Client: The target is UPF0336 protein CMM_2793 from Clavibacter michiganensis subsp. michiganensis.

Its sequence is: MPVNPELQGRVLPAAAPYLVGREKVREFARAVGATHPVHLDPEAARAAGHADVVAPSTFPVVLQAMTVTQLLAEPDTGIDYSRVVHGEQAFTYTRPVVAGDELTATLTVTKVATLGGNAMVTAESAMVDGSGAHVVTAVSTLVVRGDDA

The starting minibinder is: GEYKSHTKVTLPDGATPDELARAASAAGILAAGGLPADIEIVDNVVEATGTFKTAEEKKAWLRAIIKRYKPVFEGTVIYRFYQNVLEWLESQ

Here is the predicted structure of the unmutated complex.
């Protein structure tokens, strides 16, 4: 089944608000080897001017996983998980993510393209805080192998 | 065929060298799972690239990603996606 080109331009409903937990930030930091005190110790983070521990710069991949789950639950996407062979991620910050943020992510499929028998799906999730202010945008590009590859 | 994994982080204007270095380390881990990655920093933009040329390199990359992110991603469709691809490659 080919990837559905009608996905391009689709805006999903906003995901459920995600509360950035202090312990989740610490767990993520340990997993990626981010040992700087601003990721682990609230007092160090406050001394650096943040309200609480700072999430490592790739942390929004946690919320992008939630919005990609939403996308894959859409009917008739044509995306076969076992055929994805490429992972590109981009994160564009207005400000750091800190524990205590309550973020709402909204995914848009910005591109669906076919190249050399493969499909490329670009998913962009804008993440806003409780005031509606932009915090970070995560972009994921998935390359989906075609059946004849 | 060659596979490239890219991670790009764009920080706000005025990012400090320490902030850029921490973003570079995090981007490298996401791109390559702890395997070597090419890191480029230009102004407030950090870009990390892992390049995997053989099936064995692709499997090593997938194992590294799975190991690094299990504590924070287990149970998600993205984590299962990496596992399924690794299992398919191992069955070849």
């Amino acid at each position: 089944m080919p990837v559905n080109p009608e996905l391009q331009g689709r805006v999903l409903p906003a995901a459920a608000p995600y509360l950035v937990g202090r312990e989740k930030v610490r767990e993520f930091a340990r997993a990626v080897g981010a040992t700087h005190p601003v990721h682990l110790d609230p007092e160090a983070a406050r001394a650096a001017g943040h309200a609480d521990v700072v999430a490592p710069s790739t942390f929004p991949v946690v919320l992008q996983a939630m919005t990609v789950t939403q996308l894959l639950a859409e009917p008739d996407t044509g995306i076969d998980y076992s055929r994805v062979v490429h992972g590109e991620q981009a994160f564009t910050y207005t400000r750091p993510v800190v524990a205590g943020d309550e973020l709402t992510a909204t995914l848009t499929v910005t591109k669906v393209a076919t190249l050399g028998g493969n499909a490329m799906v670009t998913a962009e999730s804008a993440m806003v805080d409780g005031s509606g202010a932009h915090v970070v945008t995560a972009v994921s590009t998935l390359v989906v192998r075609g059946d004849d590859a | 065929g060659e596979y490239k994994s890219h991670t790009k982080v764009t920080l706000p204007d005025g990012a400090t060298p320490d902030e850029l270095a921490r973003a570079a380390s995090a981007a490298g881990i996401l791109a390559a799972g702890g395997l070597p990655a090419d890191i480029e920093i230009v102004d407030n933009v950090v870009e990390a690239t892992g390049t995997f040329k053989t099936a064995e390199e692709k499997k090593a990359w997938l194992r590294a990603i799975i190991k690094r992110y299990k504590p924070v991603f287990e149970g998600t469709v993205i984590y299962r996606f990496y596992q399924n691809v690794l299992e398919w490659l191992e069955s070849q």

Consultant: All structures and binding outcomes here are computed predictions, and none is an experimental measurement.

Client: The first step changes binder leucine 11 to isoleucine, valine 77 to tyrosine and isoleucine 78 to leucine. What happens?

Consultant: Predicted binding is about the same, so the start remains the parent sequence, the one each step builds on. In the third helix, Tyr77 trades contact with target Leu72 for a backbone hydrogen bond to target Tyr81, while Leu78 still meets target Ala65. Loop residue 11 only grazes the target either way.

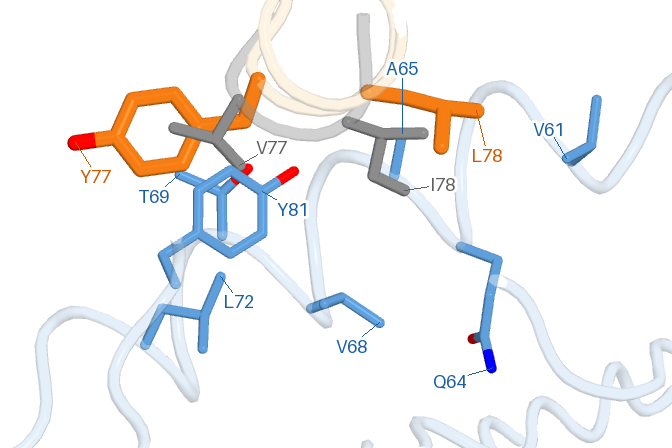
Valine 77 to tyrosine and isoleucine 78 to leucine, old side chains gray and new orange, with target residues including Ala65, Leu72 and Tyr81 in blue. Each close-up shows one of several predicted models, with close polar atoms joined by dashes; the text counts only contacts that most of the models share.

Client: What about lysine 8 to glutamate, alanine 26 to aspartate and tyrosine 82 to tryptophan?

Consultant: This is predicted to improve binding slightly, and all three substitutions carry forward. In the first helix, Ala26 rests against target Thr58, whereas Asp26 meets target Pro56 and hydrogen-bonds to the backbone and side chain of target Ser57. Those bonds may explain the gain, since strand residue 8 keeps its contacts and residue 82, in the third helix, has no stable ones.

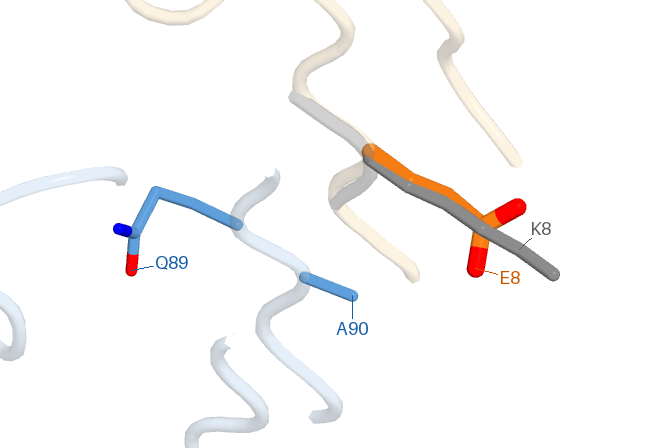
Lysine 8 to glutamate, beside target Gln89 and Ala90.

Client: And arginine 22 to histidine, valine 77 to glutamine and isoleucine 78 to threonine?

Consultant: The result is roughly level by the score, so the parent sequence stays. His22, in the first helix, loses arginine's hydrogen bond to target His39. Gln77 and Thr78 both leave target Ala65, though Thr78 adds a backbone hydrogen bond to target Tyr81, perhaps partly compensating.

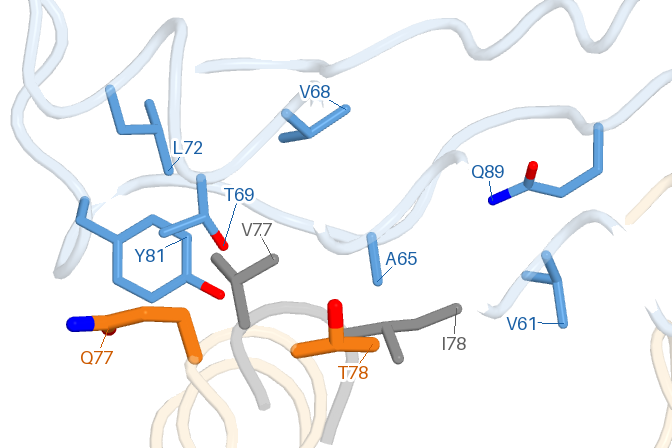
Valine 77 to glutamine and isoleucine 78 to threonine, with target Ala65, Val68 and Tyr81.

Client: How do glutamate 8 to tyrosine, tyrosine 69 to valine and asparagine 84 to leucine fare?

Consultant: They are predicted to weaken binding and are dropped. Tyr69, in the second helix, covers target Phe28 and Val32, while the smaller valine scarcely reaches the latter. Tyr8 adds contact with target Glu88, and residue 84, in the third helix, shifts from target Ser82 to Tyr81. Lost hydrophobic cover is a plausible cause, but it is not isolated.

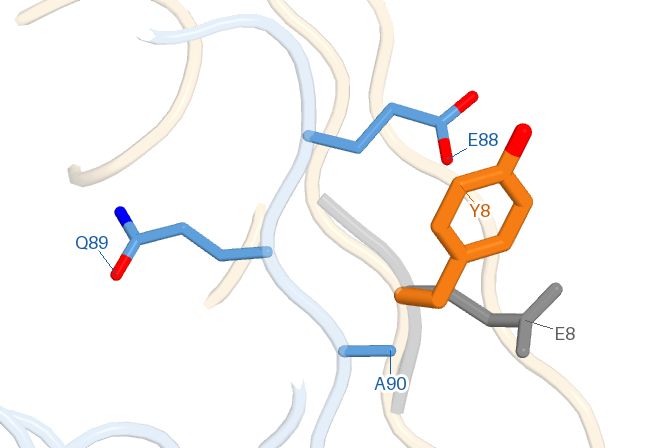
Glutamate 8 to tyrosine, near target Glu88, Gln89 and Ala90.

Client: What follows from tyrosine 3 to asparagine, glutamate 8 to phenylalanine and asparagine 84 to leucine?

Consultant: Predicted binding is weaker, so none is kept. On the strand, Asn3 gives up tyrosine's contact with target His86, and Phe8 adds no new partner. Leu84 touches target Tyr81 and Ser82. This step and the previous one share an aromatic residue 8, Leu84 and loss of the bond from binder Arg22 to target His39, so the cause is ambiguous.

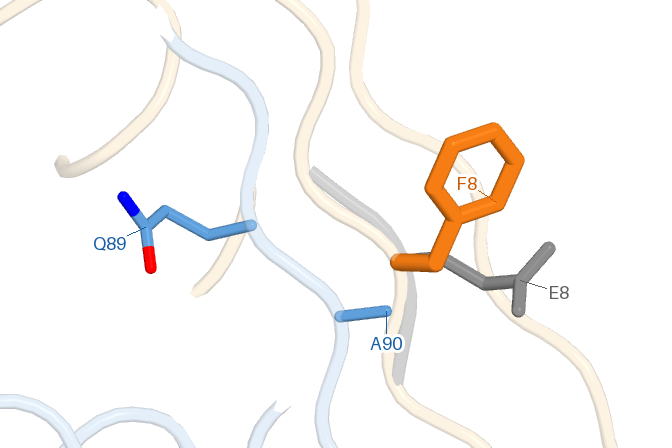
Glutamate 8 to phenylalanine, beside target Gln89 and Ala90.

Client: What about histidine 6 to lysine, arginine 68 to histidine and isoleucine 78 to phenylalanine?

Consultant: This design is predicted to bind better and becomes the parent sequence. Where Ile78 meets only target Ala65, Phe78 also reaches target Val61, Gln64, Val68, His86 and Ser140, apparently filling space between helix and sheet. Lys6 preserves the strand's pairing with target Gln89, and His68, in the second helix, still bonds to the backbone of target Ala31. The ring may contribute, but the gain belongs to the three together.

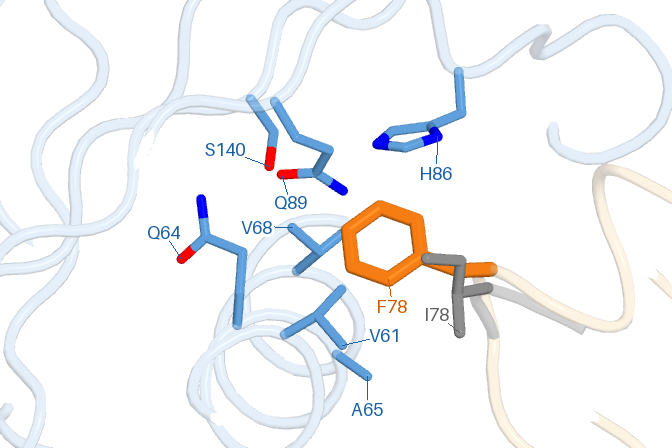
Isoleucine 78 to phenylalanine, among target Val61, Gln64, Ala65, Val68, His86 and Ser140.

Client: And histidine 68 back to arginine, with phenylalanine 73 to leucine?

Consultant: The pair is slightly superior by the score, and both carry forward. Arg68 keeps the bond to target Ala31. In the loop, Leu73 holds target Val61 and Val62 but releases Ala65, while binder Val77 gains target Thr69 and Leu72. The smaller side chain may let the neighbouring helix settle closer.

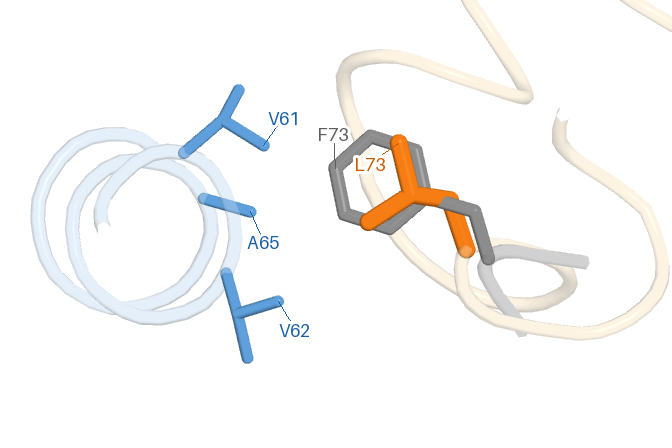
Phenylalanine 73 to leucine, with target Val61, Val62 and Ala65.

Client: How about threonine 7 to isoleucine, isoleucine 29 to valine and phenylalanine 81 to isoleucine?

Consultant: Predicted binding hardly moves, and the parent sequence stands. Strand residue 7 switches from target Phe91 to Gln89, and Val29, in the first helix, still touches target Val32. In the third helix, Ile81 loses target Val68 and Leu72 but gains target Val85. These hydrophobic contacts seem able to rearrange at little net cost.

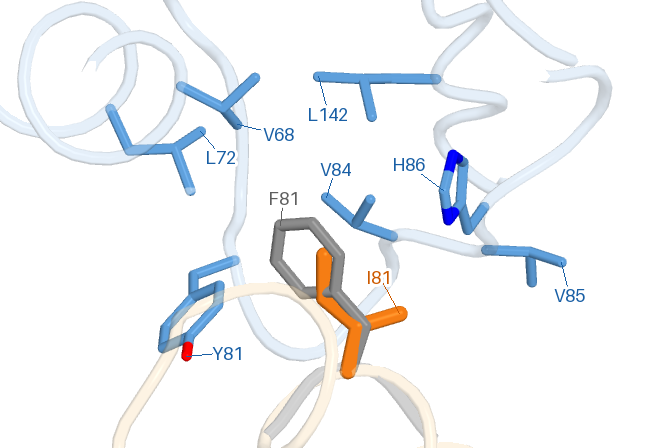
Phenylalanine 81 to isoleucine, near target Val68, Leu72, Tyr81, Val84 and Val85.

Client: What happens with aspartate 26 to asparagine, tryptophan 61 to isoleucine and threonine 76 to tryptophan?

Consultant: Predicted binding is far weaker, and the set is discarded. Asn26 touches target Pro56 but lacks both bonds to target Ser57, possibly because an amide accepts hydrogen bonds less well than a carboxylate. In the loop, Trp76 extends beyond target Ala65 to Val62 and Met66, and its bulk could shift the binder. Residue 61, in the second helix, has no stable target contact either way, so any effect there is presumably indirect.

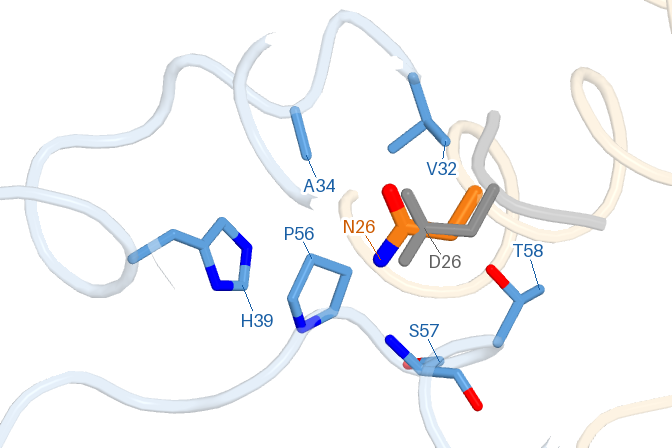
Aspartate 26 to asparagine, beside target Pro56, Ser57 and Thr58.

Client: And lysine 6 to arginine, isoleucine 29 to valine and tryptophan 61 to alanine?

Consultant: This step about ties by the score and is not adopted. Arg6 adds a salt bridge to target Glu88, Val29 retains target Val32, and binder Tyr3 and Thr7 lose contacts. Since removing binder Trp61 is tolerated here, the previous drop more likely comes from position 26 or 76.

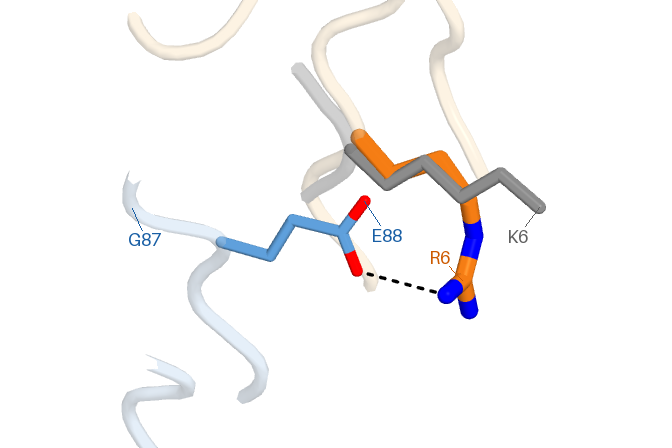
Lysine 6 to arginine, with target Gly87 and Glu88.

Client: What of arginine 22 to phenylalanine and tyrosine 69 to methionine?

Consultant: The design is predicted to bind about equally well, leaving the parent sequence in place. Phe22 stays against target His36 without the bond to target His39. Met69 reaches both target Phe28 and Val32, as tyrosine does and valine does not, suggesting that hydrophobic reach matters more here than a ring.

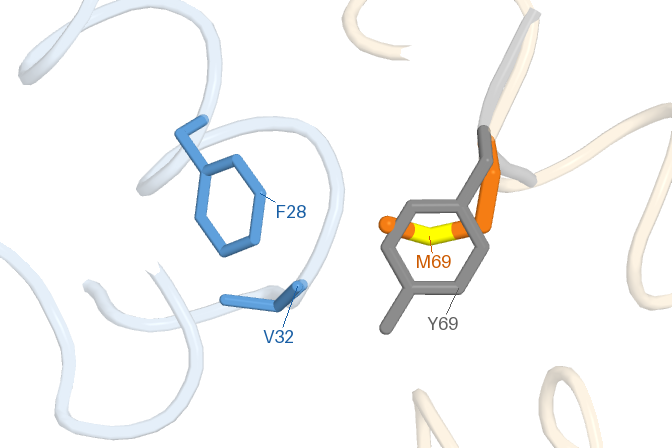
Tyrosine 69 to methionine, beside target Phe28 and Val32.

Client: How do lysine 4 to arginine, glutamate 8 to lysine and isoleucine 29 to valine compare?

Consultant: Predicted binding is essentially unchanged, so none carries forward. Strand residue 4 still just brushes target Gly87, and Val29 keeps target Val32. Residue 8 bonds to target Gln89 and Phe91 through its backbone, which may be why reversing its charge is tolerated.

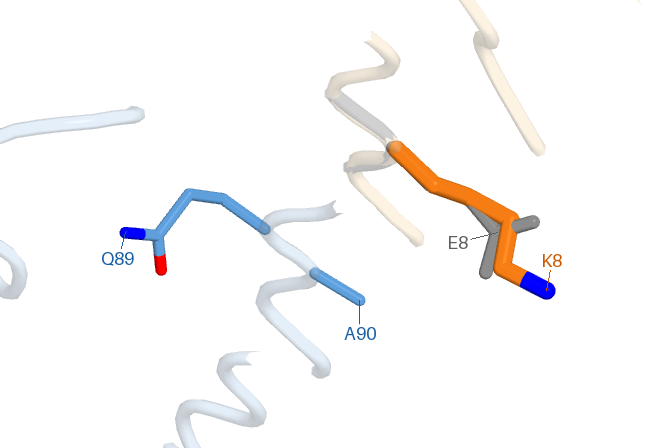
Glutamate 8 to lysine, near target Gln89 and Ala90.

Client: What about lysine 6 to arginine, alanine 23 to glutamine and tryptophan 82 to glutamine?

Consultant: These are predicted to impair binding and are left out. In the first helix, Gln23 hydrogen-bonds to target Ser57, which alanine only skims, while binder Asp26 loses its bond to that serine's side chain and binder Arg22 its bond to target His39. Competition for the serine is a reasonable inference. Arg6 repeats its tolerated salt bridge, and residue 82 remains marginal to the interface, though it could affect the fold.

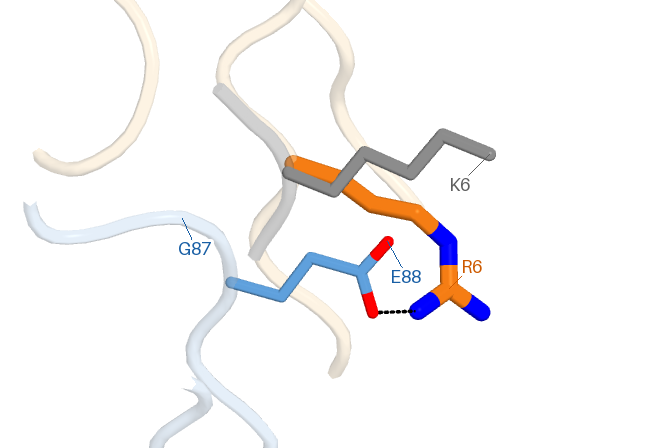
Lysine 6 to arginine, beside target Gly87 and Glu88.

Client: And arginine 68 to leucine, valine 77 to histidine and valine 85 to tryptophan?

Consultant: There is little difference by the score, and the parent sequence is retained. Leu68 replaces a hydrogen bond with nonpolar contact to target Ala31 and Val32. His77 keeps target Ala65 and Val68 but loses Thr69 and Leu72. In the third helix, Trp85 meets target Val85 just as the smaller valine does.

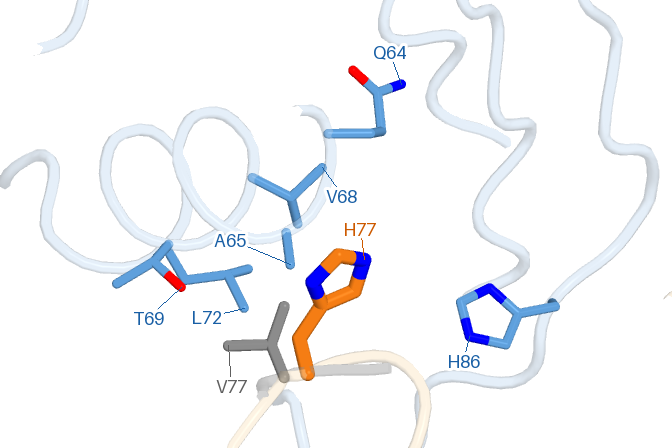
Valine 77 to histidine, with target Ala65, Val68, Thr69 and Leu72.

Client: What happens with phenylalanine 78 to glutamine and asparagine 84 to aspartate?

Consultant: Predicted binding stays about level, and neither is kept. Gln78 exchanges the ring's broad contacts for a hydrogen bond to target Gln89, while Asp84 loses asparagine's bond to the backbone of target Tyr81. The contacts do not readily explain the tie, which cautions against treating Phe78 as essential.

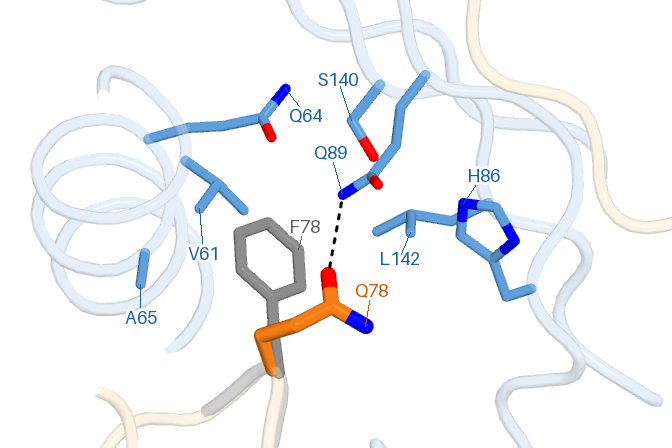
Phenylalanine 78 to glutamine, among target Val61, Ala65, His86 and Gln89.

Client: Which design is best overall?

Consultant: The one from the seventh step, which is predicted to bind far better than the start and has a confidently modelled interface. It carries Lys6, Glu8, Asp26, Leu73, Phe78 and Trp82.

Its sequence is: GEYKSKTEVTLPDGATPDELARAASDAGILAAGGLPADIEIVDNVVEATGTFKTAEEKKAWLRAIIKRYKPVLEGTVFYRFWQNVLEWLESQ

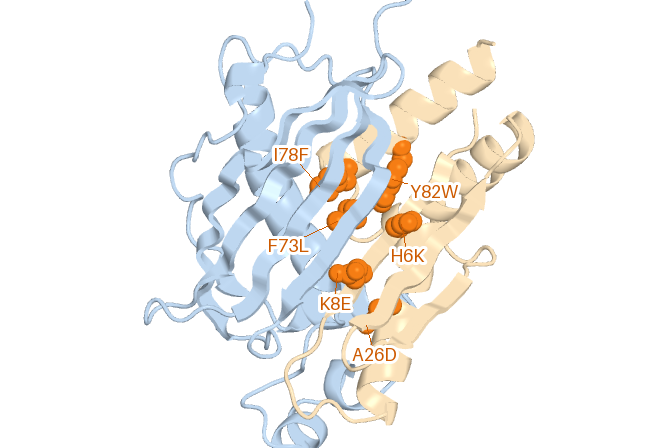
The whole final complex, with the target pale blue, the binder pale orange and side chains that differ from the start as orange spheres.

Client: What does this target want from a binder?

Consultant: The predictions favor a strand whose residues 6, 8 and 10 pair through the backbone with target Gln89, Phe91 and Tyr93. Either charge suits position 8, and an added salt bridge from position 6 brings no evident gain. In the first helix, they favor Asp26 bonding to target Ser57, with Leu30 against target Thr58 and Phe91.

Along the target's helices, they favor hydrophobic cover: tyrosine or methionine at binder position 69 for target Phe28 and Val32, and leucine at 73 for target Val61 and Val62. Binder Val77, Phe78 and Phe81 extend that cover, though each has tolerated alternatives, including polar ones at 77 and 78.

They disfavor the combinations containing Asn26 with Trp76, Gln23 near Asp26, or an aromatic residue 8 with Leu84 and either Val69 or Asn3. Because the substitutions come in groups, these cautions apply more firmly to the combinations than to any single residue.